Interviewer: The target is an RES domain-containing protein from Bacillales: MRQIVYRGVEYGEGLRVVKAQKYERAERRHFTNGASAKAVFGAGVYLVSNPEIAAQYAICHAETNGEKAVVLSQQLHLQGLVCLDERYGENELRIDALRAAFSEEELEQRQNGMGYEEWLQWTGDKVRAYLIACGYRGIRYRISPELTYYICYEPDVQIEEIAILSVLDVSPFKIE

The starting minibinder is: GYEELEKRVKKLEEKVKKPHLSVPELILILDGLDQVLKDLKEEAKEPTEESERVFKYIHKVIHKVIYEFGVEP

Predicted starting complex, target first:
Amino acid sequence: MRQIVYRGVEYGEGLRVVKAQKYERAERRHFTNGASAKAVFGAGVYLVSNPEIAAQYAICHAETNGEKAVVLSQQLHLQGLVCLDERYGENELRIDALRAAFSEEELEQRQNGMGYEEWLQWTGDKVRAYLIACGYRGIRYRISPELTYYICYEPDVQIEEIAILSVLDVSPFKIE
Amino acid sequence: GYEELEKRVKKLEEKVKKPHLSVPELILILDGLDQVLKDLKEEAKEPTEESERVFKYIHKVIHKVIYEFGVEP
Repeated sequence: MRQIVYRGVEYGEGLRVVKAQKYERAERRHFTNGASAKAVFGAGVYLVSNPEIAAQYAICHAETNGEKAVVLSQQLHLQGLVCLDERYGENELRIDALRAAFSEEELEQRQNGMGYEEWLQWTGDKVRAYLIACGYRGIRYRISPELTYYICYEPDVQIEEIAILSVLDVSPFKIE
Repeated sequence: GYEELEKRVKKLEEKVKKPHLSVPELILILDGLDQVLKDLKEEAKEPTEESERVFKYIHKVIHKVIYEFGVEP
């Protein structure tokens, strides 16, 4: 079963990804202002069911450099995705993944030695490893009937038919 | 003096550093702000200087939320 999903990127990346029909990296990214995007589920291609949200992300990847932004559409194969929702979500998964690999004492020691954002990145890597070890290829996180967030750990086989949906002018969004 | 004020400001800045938002919290906030934009565009019908300033400000807020809390990408 497949679904149309969206991702926002800067224009140059978008052209290269469409030409190659695959994403260049499944690693953590930074927005153009230098802020780190949070990889709370580890390295992967993150996608959203709402193209307007993808558009805002695209602008954040492009606006500081004055470059154009693009929303990409694609077909996502839903096979192998673990389903998260209100009852079993991000926090519950993180706890299960960490307890599968570490004692409480080890977790306390590591958390005390990390800043909060470092902890999120480190734990995201552990969540990813845990899910892959369980045989999953990614995450389908249902936020509401109309809003779903997707994470792909094997994007080259999970994602196809990547196309430009829209090109965005970032000039109106620049703030001094 | 200035040293004592500087320490209090810095301590307050650390207390208001944002905690992590879960993915559902982030997405619902972004979707809500997008809906406000849609509602205001329909209400305005014709662009005015004030309505364009409000649109720009709401986009700025959306981008600050993404910069601070955005989960890849």

Where do they meet?

Designer: The binder's second helix lies against target Ile53, Tyr141, Ile143 and Leu147, its third against Phe31, Gln56 and Cys60, and its tail along Lys38 and Tyr46. All structures and binding changes here are computed, with no confirmation by measurement.

Interviewer: Binder Val23 rests against target Phe41, Tyr141 and Tyr149, while binder His59 hydrogen-bonds to Gln56 and touches Phe173. Does the Val23Lys, His59Phe design lose affinity?

Designer: Yes, a loss is predicted. No reliable pose emerges, so I can't separate the replacements, though burying a charge among aromatic rings may be costly.

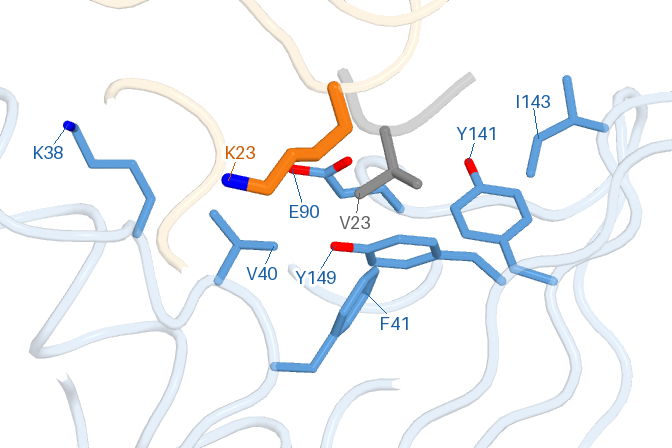
Val23Lys, overlaid on the earlier pose, with the old side chain gray, the new orange, and target residues including Phe41, Tyr141 and Tyr149 blue. The close-ups each come from a single predicted structure, whose polar contacts are dashed; the discussion ignores those that don't recur across predictions.

Interviewer: The binder's terminal Pro73 touches target Arg7 and Tyr46. What would Pro73Leu do?

Designer: It is predicted to improve binding greatly, so it is carried forward. Leucine contacts target Tyr46, Leu47, Val48, Tyr57 and Tyr149, and its backbone hydrogen-bonds to His61. It probably fills a hydrophobic pocket that proline cannot reach.

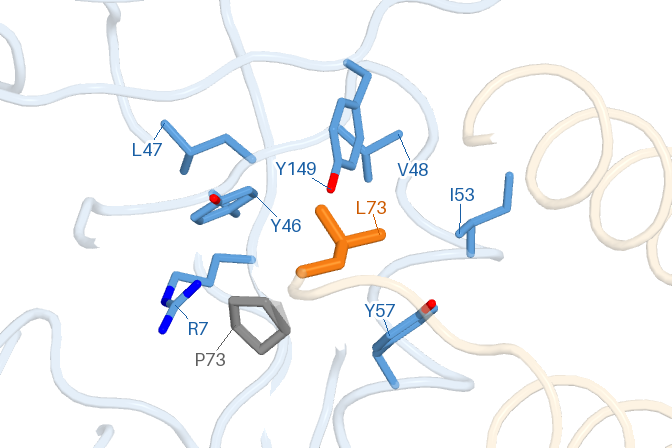
Pro73Leu among target Tyr46, Leu47, Val48 and Tyr57.

Interviewer: Lys11, in the binder's first helix, has no stable contact. Will the target be bound less tightly after Lys11Arg?

Designer: No, about equally tightly, by prediction. Arginine only grazes target Asn112. Neutral replacements like this are left behind, as are harmful ones.

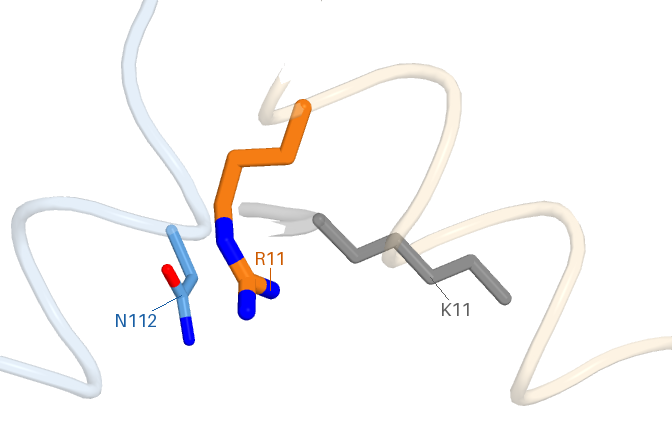
Lys11Arg near target Asn112, with the old binder overlaid on the new pose.

Interviewer: Third-helix His59 meets target Gln56 and Phe173. Would one anticipate His59Trp binding less well than the best design so far?

Designer: No, far better binding is predicted, and the replacement is kept. Tryptophan lies against target Gln56 and Ile59, where its broad ring plausibly buries enough surface to outweigh the lost hydrogen bond.

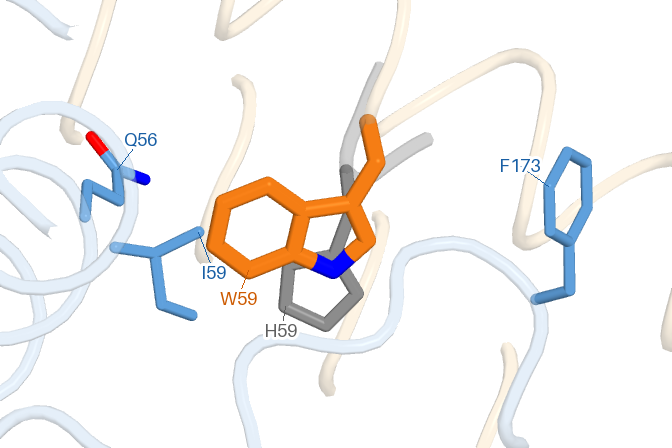
His59Trp beside target Gln56, Ile59 and Phe173.

Interviewer: Second-helix Asp31 touches target Leu147. Might Asp31Val bind more poorly?

Designer: Yes, much poorer binding is expected. Valine touches both target Ile53 and Leu147, so its contacts don't explain the drop. Its branched shape may suit the helix poorly.

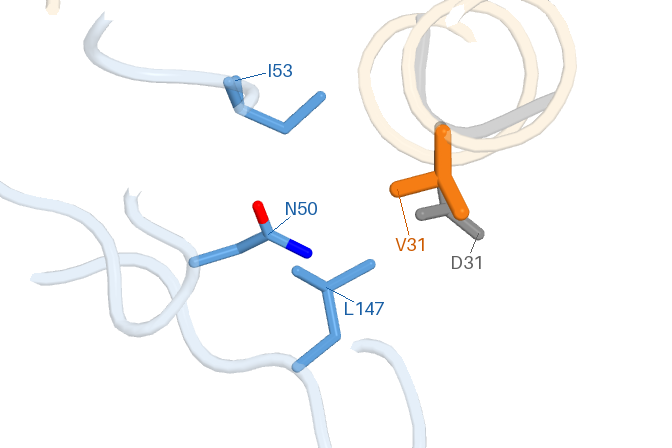
Asp31Val near target Asn50, Ile53 and Leu147.

Interviewer: Third-helix Tyr67 contacts target Phe31, Thr32, Asn33 and Cys60. Does Tyr67Thr lose affinity?

Designer: No, predicted affinity is preserved. Threonine still meets target Phe31 and Asn33, with a backbone hydrogen bond to the latter, suggesting the ring is dispensable.

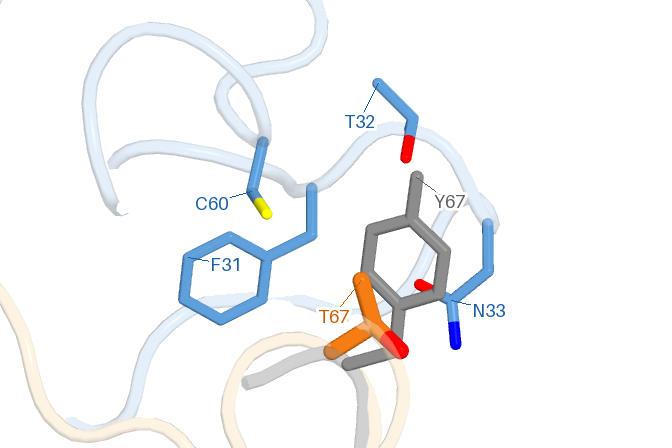
Tyr67Thr beside target Phe31, Asn33 and Cys60.

Interviewer: Thr48, in a binder loop, makes no lasting target contact. Suppose Thr48Ser were introduced?

Designer: Probably little change in predicted binding. Serine likewise stays clear of the target.

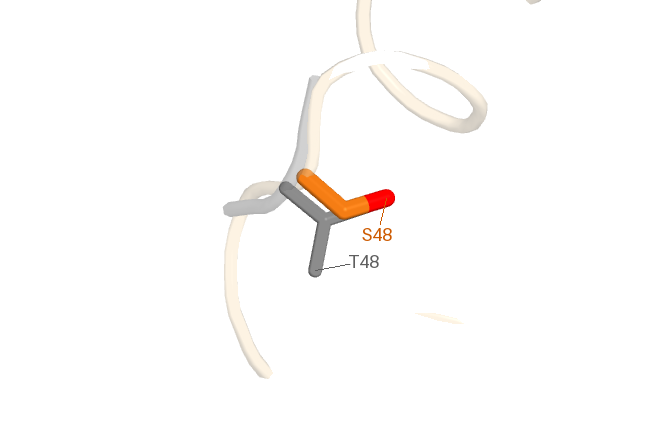
Thr48Ser, with no target residue close enough to draw.

Interviewer: In the second helix, Val23 meets target Glu90, Tyr141 and Tyr149, and Leu30 has a backbone hydrogen bond to target Gln56. Will binding be looser after Val23Leu with Leu30Asn?

Designer: Yes, far looser, as modelled. Leucine reaches target Ile143 and asparagine hydrogen-bonds to Gln56, but binder Leu28, Asp31 and Asp34 lose packing. Extra bulk or new polarity could be unsettling the helix's fit.

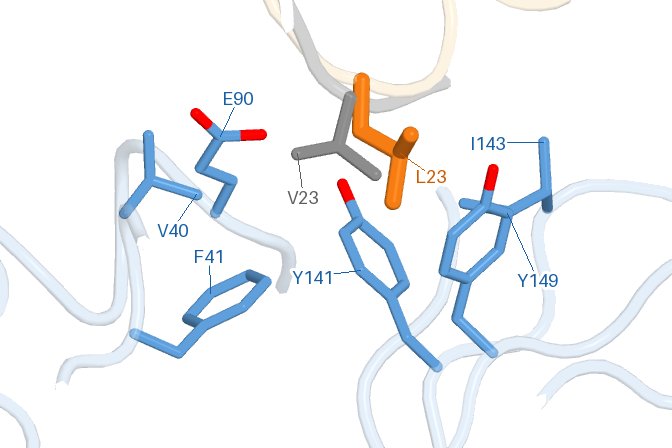
Val23Leu among target Glu90, Tyr141, Ile143 and Tyr149.

Interviewer: Second-helix Leu26 only brushes target Tyr57, as third-helix Phe69 does target Lys38. Would Leu26Val with Phe69Lys be expected to bind less well than the best design so far?

Designer: No, better binding is predicted, and both are kept. Their own contacts stay marginal, but binder Ile27 gains target Ile53 and Tyr149, and binder Leu30 gains Ile53. The helix may seat better, though neither replacement can take sole credit.

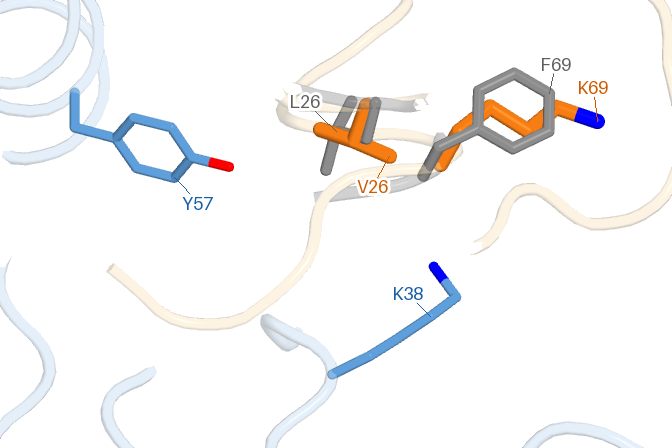
Leu26Val and Phe69Lys with target Tyr57 and Lys38.

Interviewer: Binder Val23 still meets target Glu90, Tyr141 and Tyr149, and binder Asp31 touches Leu147. Might Val23Leu with Asp31Arg bind more poorly?

Designer: Yes, poorer binding is expected. Arginine hydrogen-bonds to target Ser144 and leucine adds Phe41 and Ile143, while binder Ile27 loses Ile143. Leucine may crowd its neighbour, but its effect isn't isolated.

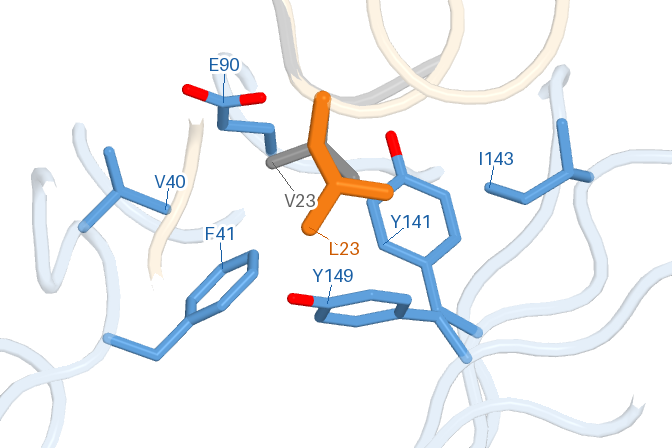
Val23Leu near target Phe41, Tyr141, Ile143 and Tyr149.

Interviewer: Second-helix Leu28 leans on target Ile143. Does Leu28Tyr lose affinity?

Designer: No, computed affinity holds. Tyrosine adds a hydrogen bond to target Ile143's backbone and touches Ser144, perhaps merely replacing bonds to water.

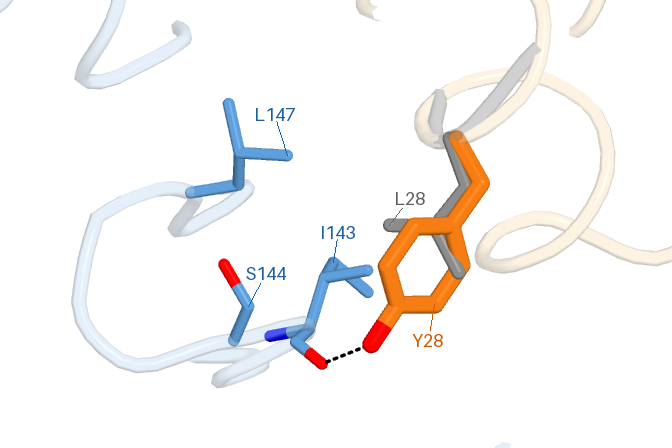
Leu28Tyr beside target Ile143, Ser144 and Leu147.

Interviewer: Suppose Asp31Tyr replaced the aspartate against target Leu147. What would happen?

Designer: Little change is predicted. Tyrosine keeps that contact, so the negative charge seems unnecessary, and its loss is unlikely to explain valine's result.

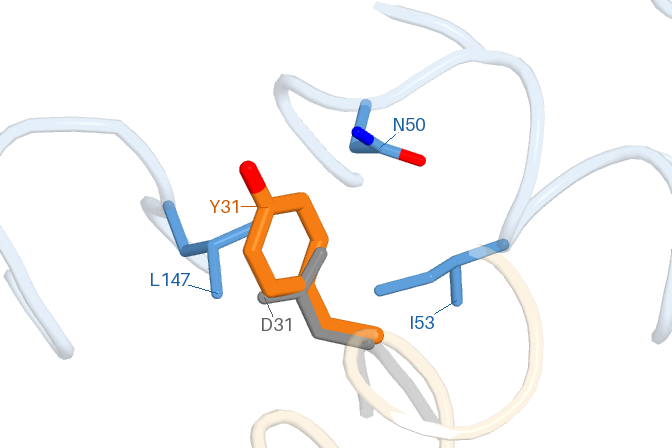
Asp31Tyr near target Asn50, Ile53 and Leu147.

Interviewer: Binder Leu73 nestles among target Tyr46, Leu47, Val48 and Tyr57. Will the target be held less tightly after Leu73Phe?

Designer: Yes, less tightly, by prediction. Phenylalanine reaches target Ile53 and Tyr149 but loses Leu47, and its backbone hydrogen bond moves from His61 to Arg29. The ring may be too bulky to sit as leucine does.

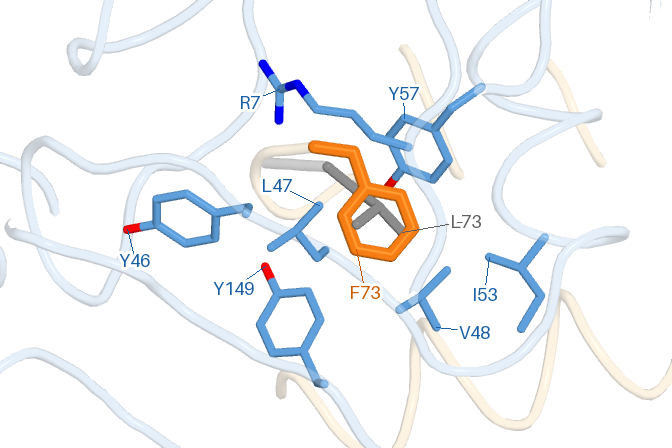
Leu73Phe among target Tyr46, Val48, Ile53 and Tyr57.

Interviewer: Third-helix Ile62 touches target Gln56. Would the Ile62Val design be expected to bind less well?

Designer: No, comparable binding is predicted. Valine retains the contact, so the extra carbon apparently adds little.

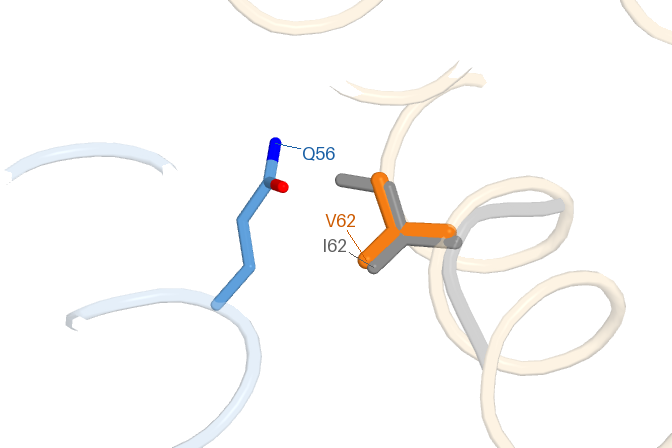
Ile62Val beside target Gln56.

Interviewer: His20, in a binder loop, rests on target Tyr116. Might His20Ile bind more poorly?

Designer: No, similar binding is expected. Isoleucine meets the same ring, which seems to accept either partner.

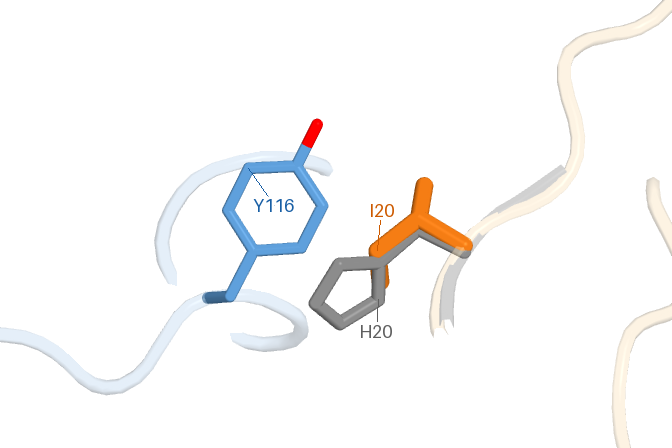
His20Ile beside target Tyr116.

Interviewer: Third-helix Ile66 sits among target Phe31, Gln56, Tyr57 and Cys60, and the tail's Val71 contacts target Tyr57 and Tyr149. Does Ile66Asn with Val71Ala lose affinity?

Designer: Yes, the predicted loss is large. Asparagine retains only target Cys60, and alanine scarcely reaches Lys38 and Tyr57. Binder Gly70 loses its backbone bond to target Lys38, and binder Leu73 loses some packing. One or both of the original side chains probably anchor the tail.

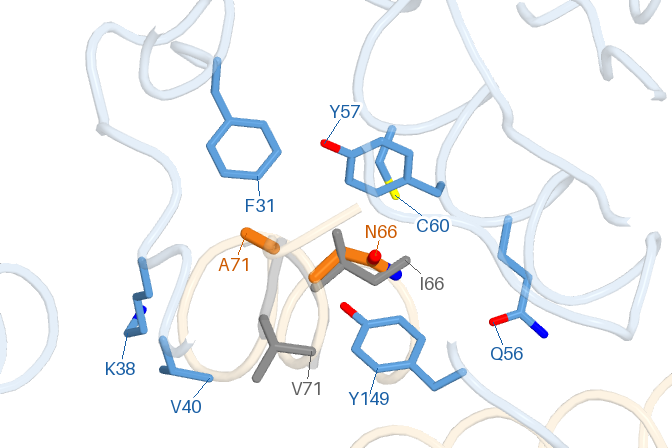
Ile66Asn and Val71Ala with target Phe31, Tyr57, Cys60 and Tyr149.

Interviewer: Binder Tyr67 now touches target Phe31, Asn33 and Cys60, hydrogen-bonding to Cys60 and Glu63. Suppose Tyr67Leu were introduced?

Designer: Probably little change in modelled binding. Leucine keeps target Phe31 and makes a backbone bond to Asn33, like threonine, so tyrosine's hydrogen bonds appear optional.

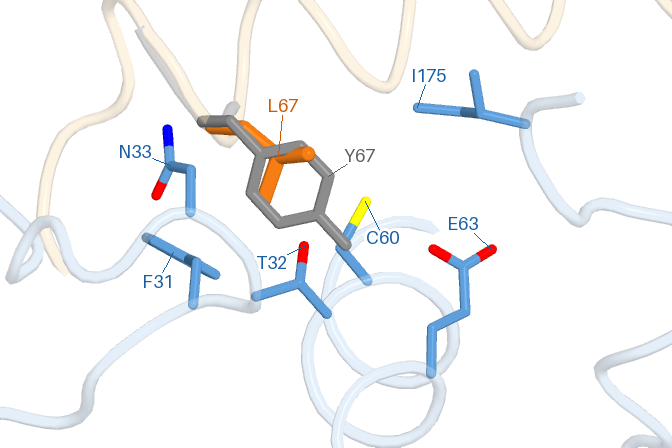
Tyr67Leu near target Phe31, Asn33, Cys60 and Glu63.

Interviewer: Which design is best overall?

Designer: The one combining Leu26Val, His59Trp, Phe69Lys and Pro73Leu, predicted to bind far better than the start: GYEELEKRVKKLEEKVKKPHLSVPEVILILDGLDQVLKDLKEEAKEPTEESERVFKYIWKVIHKVIYEKGVEL

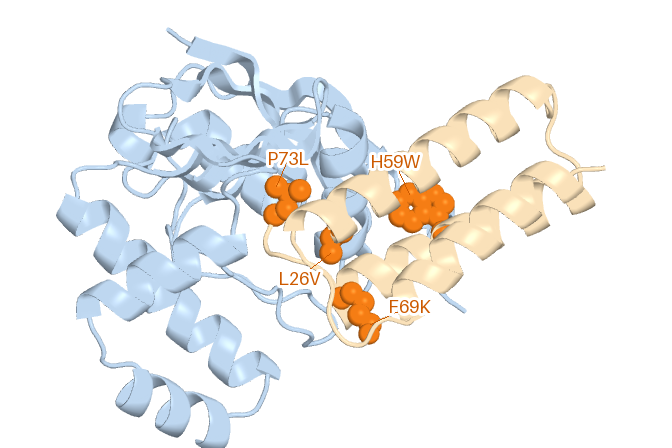
The final complex, target pale blue and binder pale orange, with the changed side chains as orange spheres.

Interviewer: What does this target want from a binder?

Designer: The predictions favor well-fitted hydrophobic side chains: leucine at binder position 73, in the pocket by target Tyr46 and Tyr57, and tryptophan at 59, against target Gln56 and Ile59. They also favor binder Val26 and Lys69 as a pair. Binder Val23, Leu30, Ile66 and Val71 seem worth keeping, though that evidence comes from paired replacements, as does the case for the tail's backbone pairing with target Lys38.

Binder positions 11, 20, 28, 48, 62 and 67 tolerate the replacements tried, and 31 accepts aspartate or tyrosine. The predictions argue against valine at 31, proline or phenylalanine at 73 and, more tentatively, larger residues at 23, asparagine at 30 or 66, and alanine at 71.